The target is a putative pre-16S rRNA nuclease from Alphaproteobacteria. Its binding site combines a short strand with neighbouring helices, where hydrophobic side chains lie among charged ones.

Target sequence: MPICKPNELINLISSSQRLLGLDLGSKTIGISLSDSQHVVASPITTIKRSKFRSDANIIIQLILENDIGGLVIGLPKNMDGTEGPRCQSTRQFAKSFLEIHELPITFWDERLTTAEVERILIQEADMSRKRRGKIIDKMAAGVILQSFLNYHKSYSIL

The starting binder, a 72-residue miniprotein: NERQEYFRKRIEQSPEAQERIRLFKQYGFPKMAHIFVSILVHADDDDEFDLTIDIAADILKLVKEYVRRQQQ

Predicted starting complex, target first:
């Protein structure tokens, strides 16, 4: 099942495959990478968004180069838990991506952990300075993936 | 690789980088400390390294205020 729940993702991939974390912005995509043990997330790059196919091809190359078994995509729900246009956009990105490259995808609701607070603090720092966007996006992608990995570790213990 | 090793040494020798790491941990944000170090190690050049240290300082100002408000 290509779109899956967070607690299903790692069981759907090979034990040695890595995960890629995505922070989908309007102008950029922040990207982070897990280790093969699914313990540590590392921000690795930021894509400047253009056409979907061009963006997707960059992500596909990263998937192939790093033996990626699945994607964790941040899902920016409204504070009341409802989904707005950004969530719709995120779900459409995942659907369009799966049409050209199939692998397990889970969405990560940042409100489920401290990731929301971390994300707000990161974004507030960005508001005061230009040319920080690439680094801020990498930080945000790192927070998304690391929060997912921490959740997985806590869930698996139980 | 050789670039990552260069930046690891820069982190060890940078009082500013070490202070940022310590403060993130002290304020209860160890995930942020890890992410900060990872970005520094994988920086494309010295300018990105330096800018990351500056961004972390700005984030820590906001972190400090957030923590202060939670204790009131």
């Amino acid at each position: 099942m290509p779109i899956c729940k967070p607690n299903e993702l790692i069981n759907l991939i090979s034990s040695s495959q890595r995960l890629l974390g995505l922070d989908l912005g309007s102008k950029t995509i922040g990207i982070s990478l897990s280790d093969s043990q699914h313990v540590v997330a590392s921000p690795i790059t930021t894509i400047k968004r253009s056409k979907f196919r061009s963006d997707a091809n960059i992500i596909i190359q990263l998937i192939l180069e790093n033996d990626i078994g699945g994607l964790v995509i941040g899902l920016p729900k409204n504070m009341d838990g409802t989904e707005g246009p950004r969530c719709q956009s995120t779900r459409q990105f995942a659907k369009s991506f799966l049409e050209i490259h199939e692998l397990p995808i889970t969405f990560w609701d940042e409100r489920l952990t401290t990731a929301e607070v971390e994300r707000i603090l990161i974004q507030e720092a960005d508001m005061s300075r230009k040319r920080r966007g690439k680094i801020i996006d990498k930080m945000a992608a790192g927070v998304i993936l690391q929060s997912f990995l921490n959740y997985h570790k806590s869930y698996s213990i139980l | 690789n050789e670039r990552q090793e260069y930046f690891r040494k820069r982190i060890e020798q940078s009082p500013e980088a070490q202070e940022r790491i310590r403060l993130f941990k002290q304020y209860g944000f160890p995930k942020m400390a890890h992410i900060f170090v990872s970005i520094l190690v994988h920086a494309d050049d010295d300018d990105e390294f330096d800018l990351t240290i500056d961004i972390a300082a700005d984030i820590l100002k906001l972190v400090k205020e957030y923590v202060r408000r939670q204790q009131q």

The binder meets the site mainly through its third and fourth helices. All structures and outcomes described here are computed predictions, not experimental findings. Every mutation is in the binder, and each mutant is compared with the working design, the best one so far.

## Mutant 1

Phe29→Tyr/Thr52→Leu/Ile59→Arg changes a loop residue lying against target Val117, Glu118 and Leu121, and two fourth-helix residues: Thr52 on target Ile135, and Ile59 on target Ile122 and Met139. Predicted affinity is far lower. No reliable binding arrangement emerges, possibly because arginine brings charge into a hydrophobic contact.

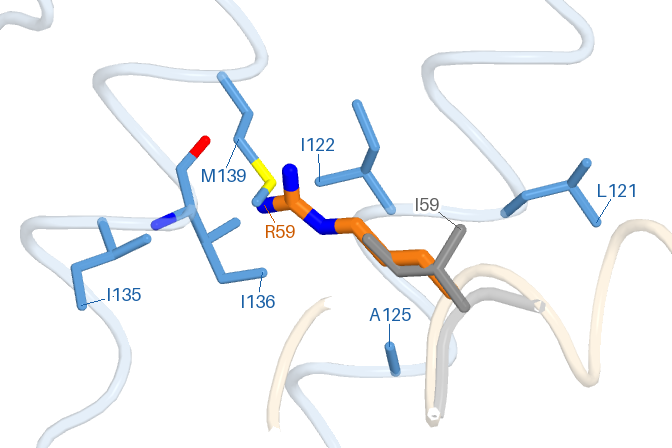
Ile59→Arg overlaid on the earlier pose near target Ile122 and Met139, with the old side chain gray, the new orange and target residues blue. Each close-up shows one of several predicted models, with close polar atoms joined by dashes; the description keeps to bonds found in a majority of the models.

## Mutant 2

In Lys31→Arg/Leu51→Ile, the original lysine pairs with target Glu118 and contacts Gln146 and Ser147, while the leucine touches target Ile135. Predicted affinity is essentially unchanged, and the starting design stays. Arginine adds hydrogen bonds to target Thr114 and Asn150, and isoleucine reaches target Arg132, without evident net benefit.

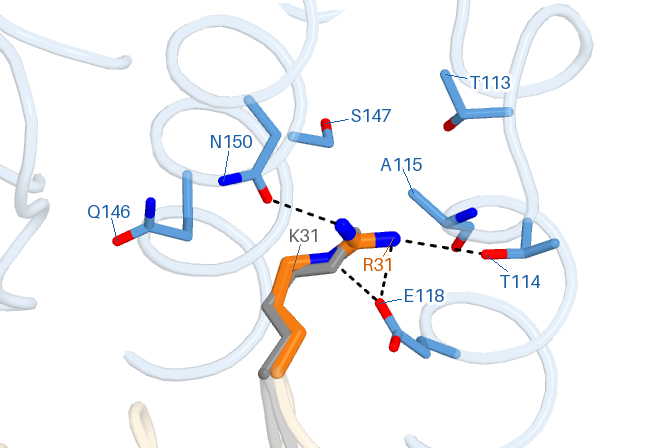
Lys31→Arg beside target Thr114, Glu118 and Asn150.

## Mutant 3

Ile35→Arg/Thr52→Met replaces a third-helix isoleucine seated on target Met139, Gly142 and Val143, and the threonine on target Ile135. This is expected to be a much weaker binder. It cannot be placed with confidence, plausibly because that nonpolar seat offers arginine little compensation for shedding water.

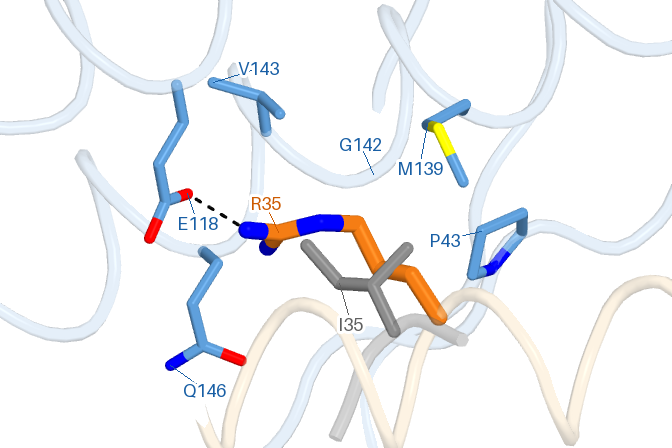
Ile35→Arg with target Met139, Gly142 and Val143.

## Mutant 4

Leu51→Pro/Thr52→Tyr alters adjacent residues that both rest on target Ile135. The pair is expected to reduce affinity sharply. The bound structure is uncertain; proline, lacking a backbone hydrogen-bond donor, may disrupt the fourth helix, and tyrosine may crowd the contact.

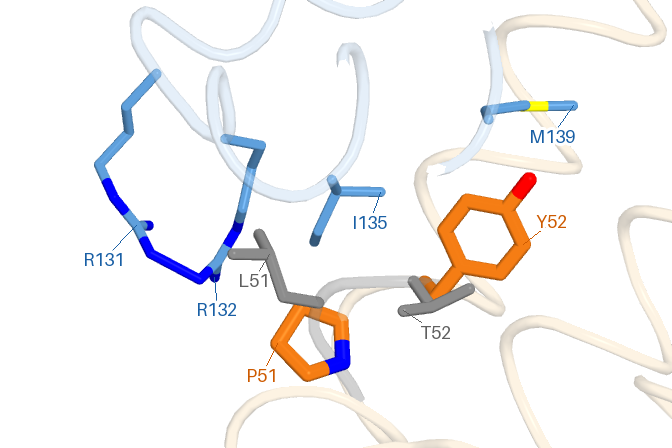
Leu51→Pro/Thr52→Tyr near target Arg132 and Ile135.

## Mutant 5

Leu51→Glu/Asp54→Glu changes the leucine on target Ile135 and an aspartate that only grazes target Arg132. Predicted affinity is higher, and this becomes the working design. Binder Glu51 lies against both target residues, while Glu54 forms a salt bridge with the arginine. Longer reach and added negative charge probably suit this basic patch.

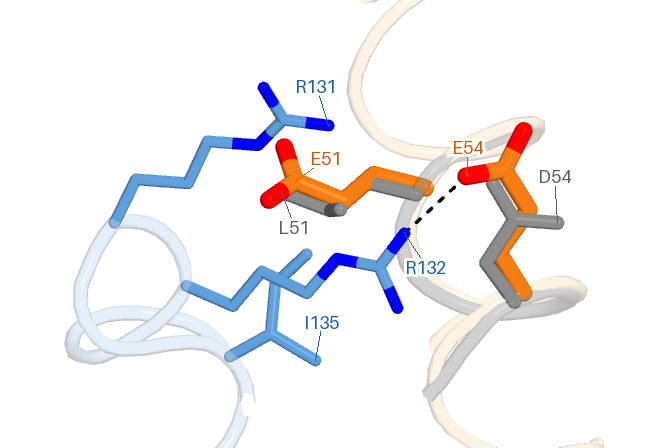
Leu51→Glu/Asp54→Glu facing target Arg131, Arg132 and Ile135.

## Mutant 6

Before Met32→Tyr/Ile39→Trp/Glu51→Val, the methionine touches target Glu118 and Ile122, the isoleucine target Pro43, Lys138 and Met139, and the glutamate target Arg132 and Ile135. A far weaker binder is expected. No dependable complex is predicted; tryptophan may be too bulky between the target's strand and helix, although its effect is not isolated.

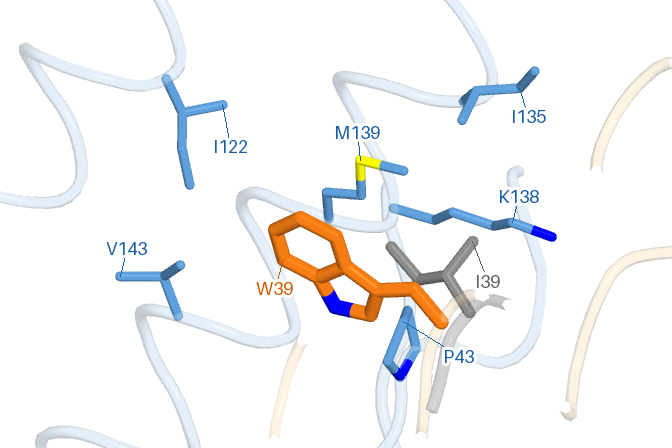
Ile39→Trp among target Pro43, Lys138 and Met139.

## Mutant 7

Ile55→Val/Leu62→Lys modifies the fourth helix, where isoleucine meets target Arg132, Ile135 and Met139, and leucine meets target Leu121, Glu124 and Ala125. The combination is expected to enhance affinity and is carried forward. Valine exchanges target Met139 for Ile136. Lysine stays against target Leu121 and Glu124, where a hydrocarbon stem with a positive tip may suit the mixed surface.

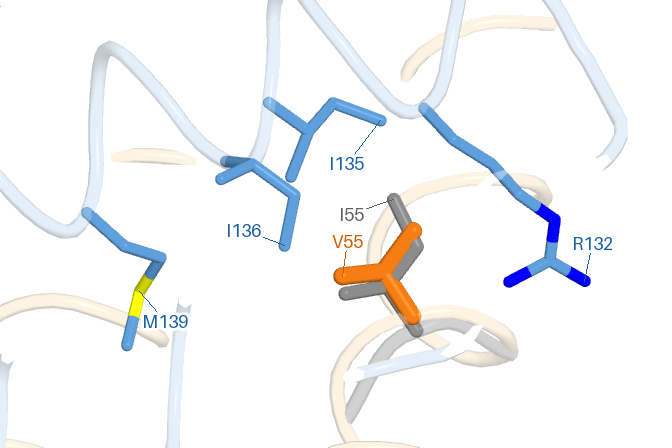
Ile55→Val against target Arg132, Ile135, Ile136 and Met139.

## Mutant 8

Lys31→His/Met32→Leu/Ile39→Ser alters the third helix. The lysine's contacts include a salt bridge to target Glu118, the methionine touches target Glu118, Leu121, Ile122 and Met139, and the isoleucine touches target Pro43, Lys138 and Met139. The mutant is expected to be a stronger binder and becomes the working design.

Each new side chain touches less: histidine retains target Gln146, serine retains target Met139, and leucine makes only glancing contact. However, the binder shifts, so that its Phe29 leaves target Glu118 and Leu121 for Ala115, and its His34 hydrogen-bonds to target Ser42. The gain may come from this reseating of the whole binder.

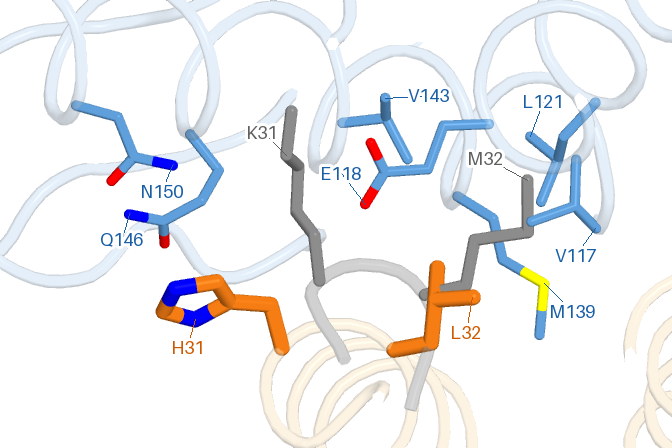
Lys31→His/Met32→Leu near target Glu118, Val143 and Gln146.

## Mutant 9

Glu48→Val/Arg69→Tyr replaces salt-bridging residues at opposite ends of the fourth helix, the glutamate paired with target Lys134 and Lys138 and the arginine with target Glu116. Predicted affinity is much lower. Valine touches target Arg131 and Ile135, while tyrosine finds no lasting partner. Losing the charge pairs at both ends is the likely cost.

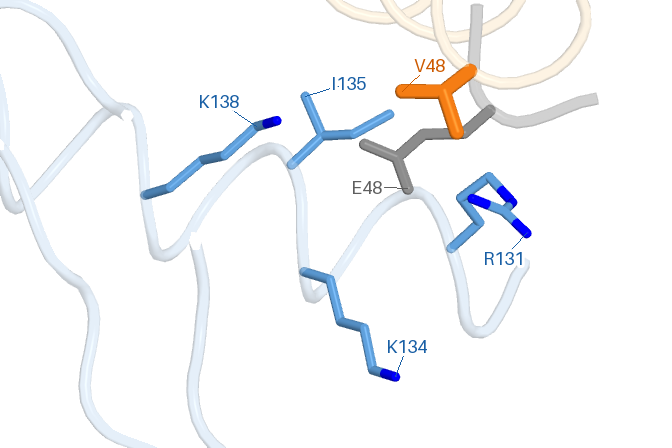
Glu48→Val beside target Lys134, Ile135 and Lys138.

## Mutant 10

His31→Phe/Asp45→Trp/Arg69→Glu changes a contact with target Gln146 and salt bridges to target Arg131 and Glu116, respectively. These mutations are expected to reduce affinity. Phenylalanine adds contacts with target Glu118 and Val143, but the other two residues disengage, suggesting that extra packing cannot repay the broken bridges.

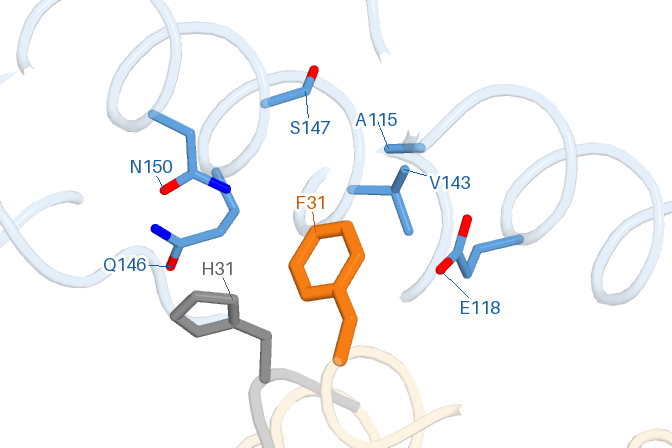
His31→Phe near target Glu118, Val143 and Gln146.

## Mutant 11

In His34→Asn/Glu48→Ser, the outgoing histidine rests on target Val40 and hydrogen-bonds to Ser42, and the glutamate bridges target Lys134 and Lys138. A weaker binder is expected. Asparagine holds no steady contact and serine merely brushes target Ile135; both seem too short to replace the original interactions, and serine lacks the charge.

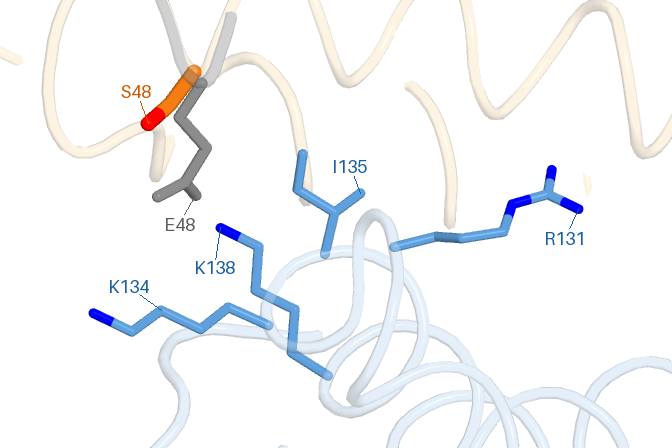
Glu48→Ser with target Lys134, Ile135 and Lys138.

## Mutant 12

Leu32→Phe/Asp58→Glu enlarges a leucine that skims the target and an aspartate paired with target Arg132. Predicted affinity is about the same, so the working design stands. Phenylalanine settles against target Val117, Leu121 and Val143, while glutamate loses the salt bridge. The effects may cancel, or both may be small.

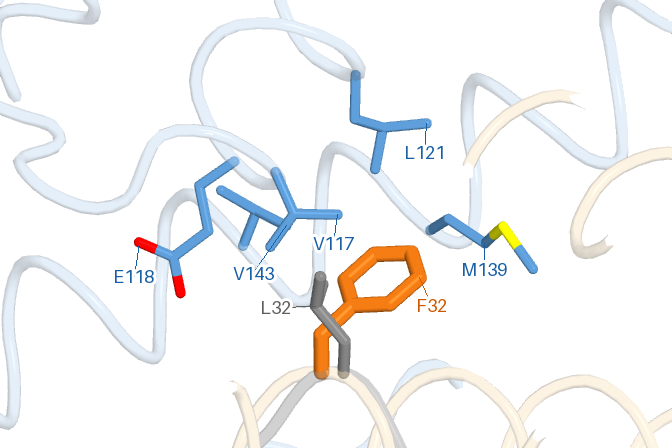
Leu32→Phe facing target Val117, Leu121 and Val143.

## Mutant 13

His34→Asn/Ser39→Ile replaces the histidine on target Val40 and Ser42 and the serine on target Met139. Predicted affinity is lower. Isoleucine regains target Pro43 and Lys138, but asparagine has no stable partner, and binder His42 loses its hydrogen bond to the target Pro43 backbone. A looser hold on the strand may be responsible.

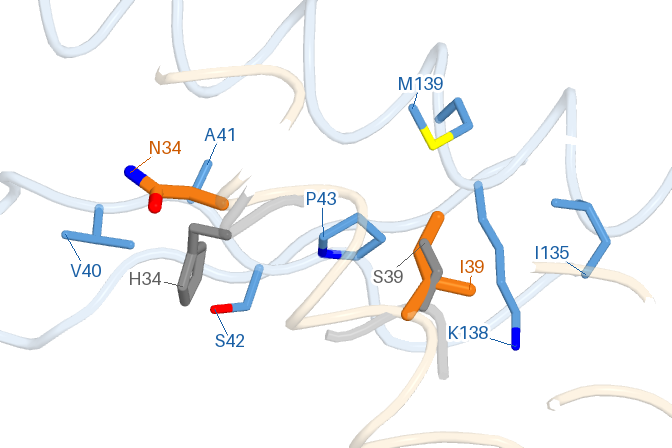
His34→Asn/Ser39→Ile along target Val40, Ser42, Pro43 and Met139.

## Mutant 14

His34→Val/Lys62→Val changes the same strand-facing histidine and a lysine that now touches target Ile120 and pairs with Glu124. This is expected to reduce affinity greatly. The binder shifts, with its Val34 grazing target Gln146 and its Val62 on target Leu121, Glu124 and Ala125. Neither valine can supply the lost polar interactions, a probable reason for the decline.

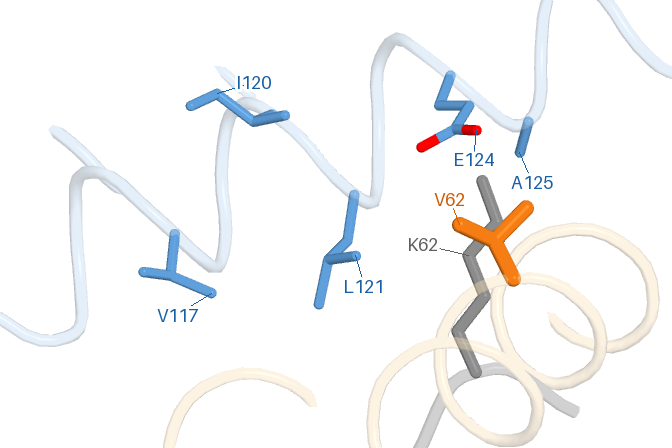
Lys62→Val beside target Ile120, Leu121 and Glu124.

## Mutant 15

Ser39→Ile/His42→Asn/Asp44→Glu involves the serine on target Met139, a histidine contacting target Pro43, Ile44 and Lys138, and a loop aspartate paired with target Lys134. Predicted affinity is far lower. Glutamate keeps the bridge and isoleucine adds target Pro43 and Lys138, but asparagine disengages and the binder moves. Lost histidine contacts, added bulk at position 39, or both may unseat it.

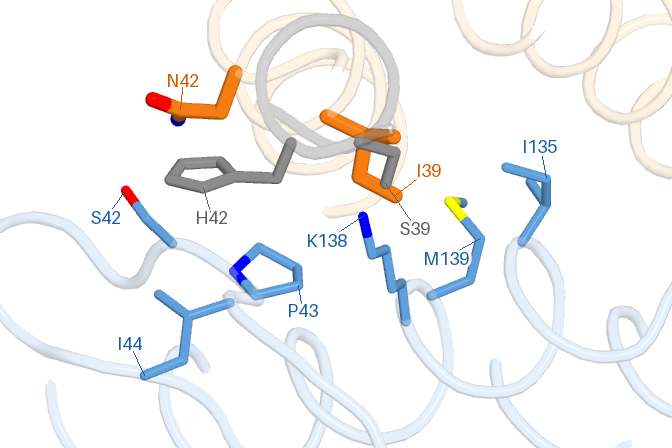
Ser39→Ile/His42→Asn near target Pro43, Ile44 and Lys138.

## Mutant 16

Phe36→Ile/Glu48→Ile replaces a ring that scarcely reaches target Met139 and the glutamate bridging target Lys134 and Lys138. The result is expected to be a much weaker binder. The isoleucines contact target Met139 and Ile135, respectively. Loss of the acid again looks costly, though removing the ring could also disturb the binder's fold.

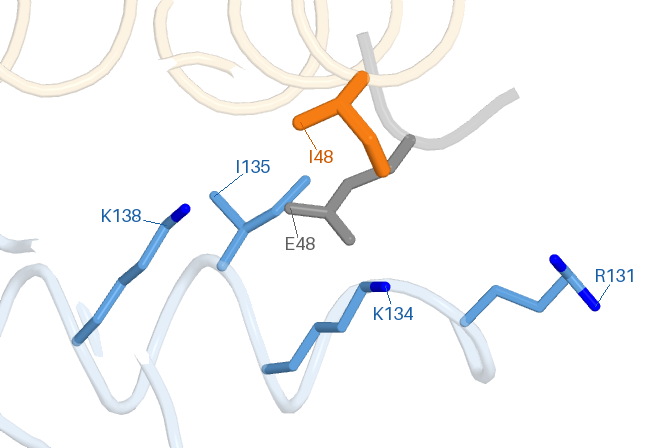
Glu48→Ile among target Lys134, Ile135 and Lys138.

## Mutant 17

Ile35→Val/Asp58→Gln shortens the residue on target Pro43, Met139, Gly142 and Val143 and neutralizes a partner of target Arg132. A large drop in affinity is predicted. Valine loses target Gly142 and Val143, while glutamine hydrogen-bonds to the arginine. Since mutant 12 tolerates losing that salt bridge, the underfilled hydrophobic seat is the likelier cause.

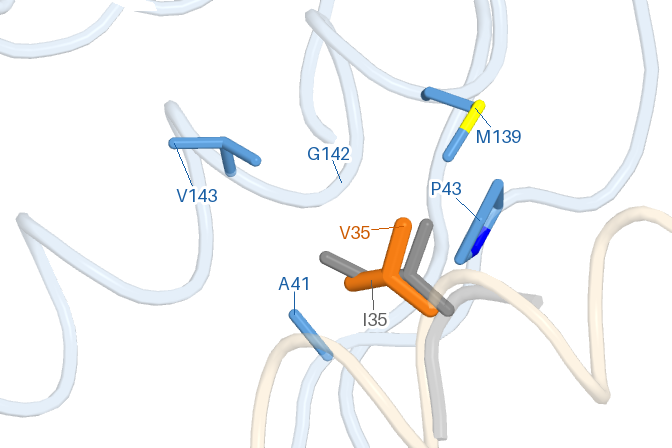
Ile35→Val against target Pro43, Met139, Gly142 and Val143.

## Mutant 18

His34→Leu/Ile59→Tyr exchanges the histidine on target Val40 and Ser42 and an isoleucine now on target Leu121. Predicted affinity is much lower. Tyrosine keeps that contact and hydrogen-bonds to the target Val117 backbone, but leucine finds no steady partner. The missing strand contact probably matters, and tyrosine's bulk may contribute.

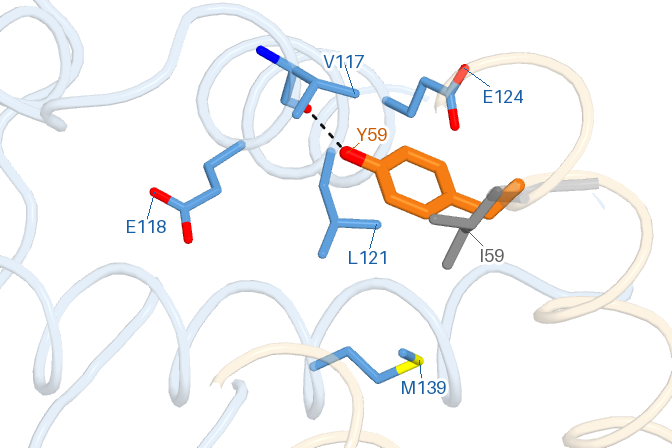
Ile59→Tyr near target Val117 and Leu121.

## Mutant 19

Asp58→Tyr/Val63→Phe puts aromatic rings in place of the aspartate paired with target Arg132 and a valine on target Val117. The pair is expected to reduce affinity. Tyrosine only brushes target Glu124, and phenylalanine gains no new partner, so the mutant appears to trade a salt bridge for unproductive bulk.

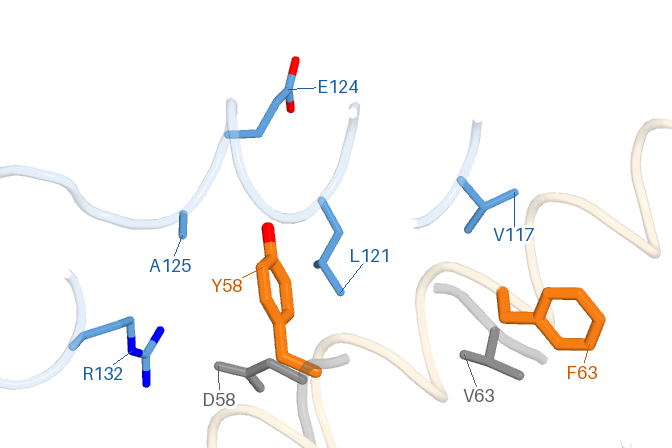
Asp58→Tyr/Val63→Phe with target Val117, Glu124 and Arg132.

## What the target favors

The best design is mutant 8, whose predicted affinity is far higher than that of the starting binder. It carries Lys31→His/Met32→Leu/Ile39→Ser/Leu51→Glu/Asp54→Glu/Ile55→Val/Leu62→Lys, and its interface is modelled with confidence.

Final sequence: NERQEYFRKRIEQSPEAQERIRLFKQYGFPHLAHIFVSSLVHADDDDEFDETIEVAADILKKVKEYVRRQQQ

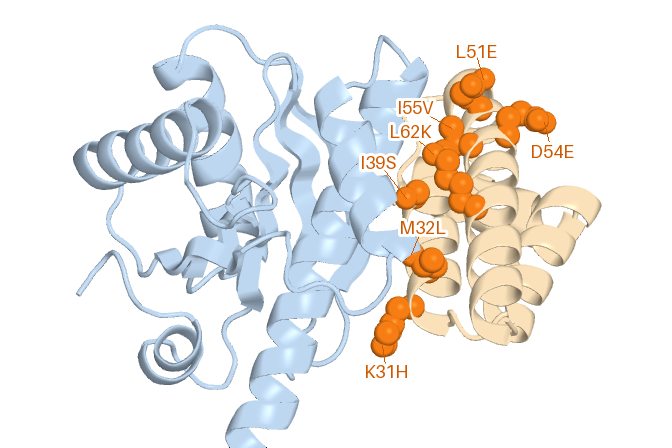
The final complex, with the target pale blue, the binder pale orange and side chains that differ from the start as orange spheres.

The predictions favor a closely fitted hydrophobic centre: binder Ile35 on target Pro43, Met139, Gly142 and Val143, supported by aliphatic residues at binder positions 55, 59 and 63. Along the target strand, they favor histidines at binder positions 34 and 42, which combine packing with hydrogen bonding, and a small residue at 39.

Around this centre, complementary charges are preferred. Binder acids at 44, 45, 48, 51 and 58 face target Arg131, Arg132, Lys134 and Lys138, while binder Lys62 and Arg69 pair with target Glu124 and Glu116.

Because every mutant combines changes, single-position preferences remain inferences, best supported for binder His34, Ile35 and Glu48, whose every replacement accompanies lower predicted affinity. The predictions disfavor charge in the hydrophobic centre, proline within the fourth helix, and trading hydrogen bonds or salt bridges for nonpolar bulk.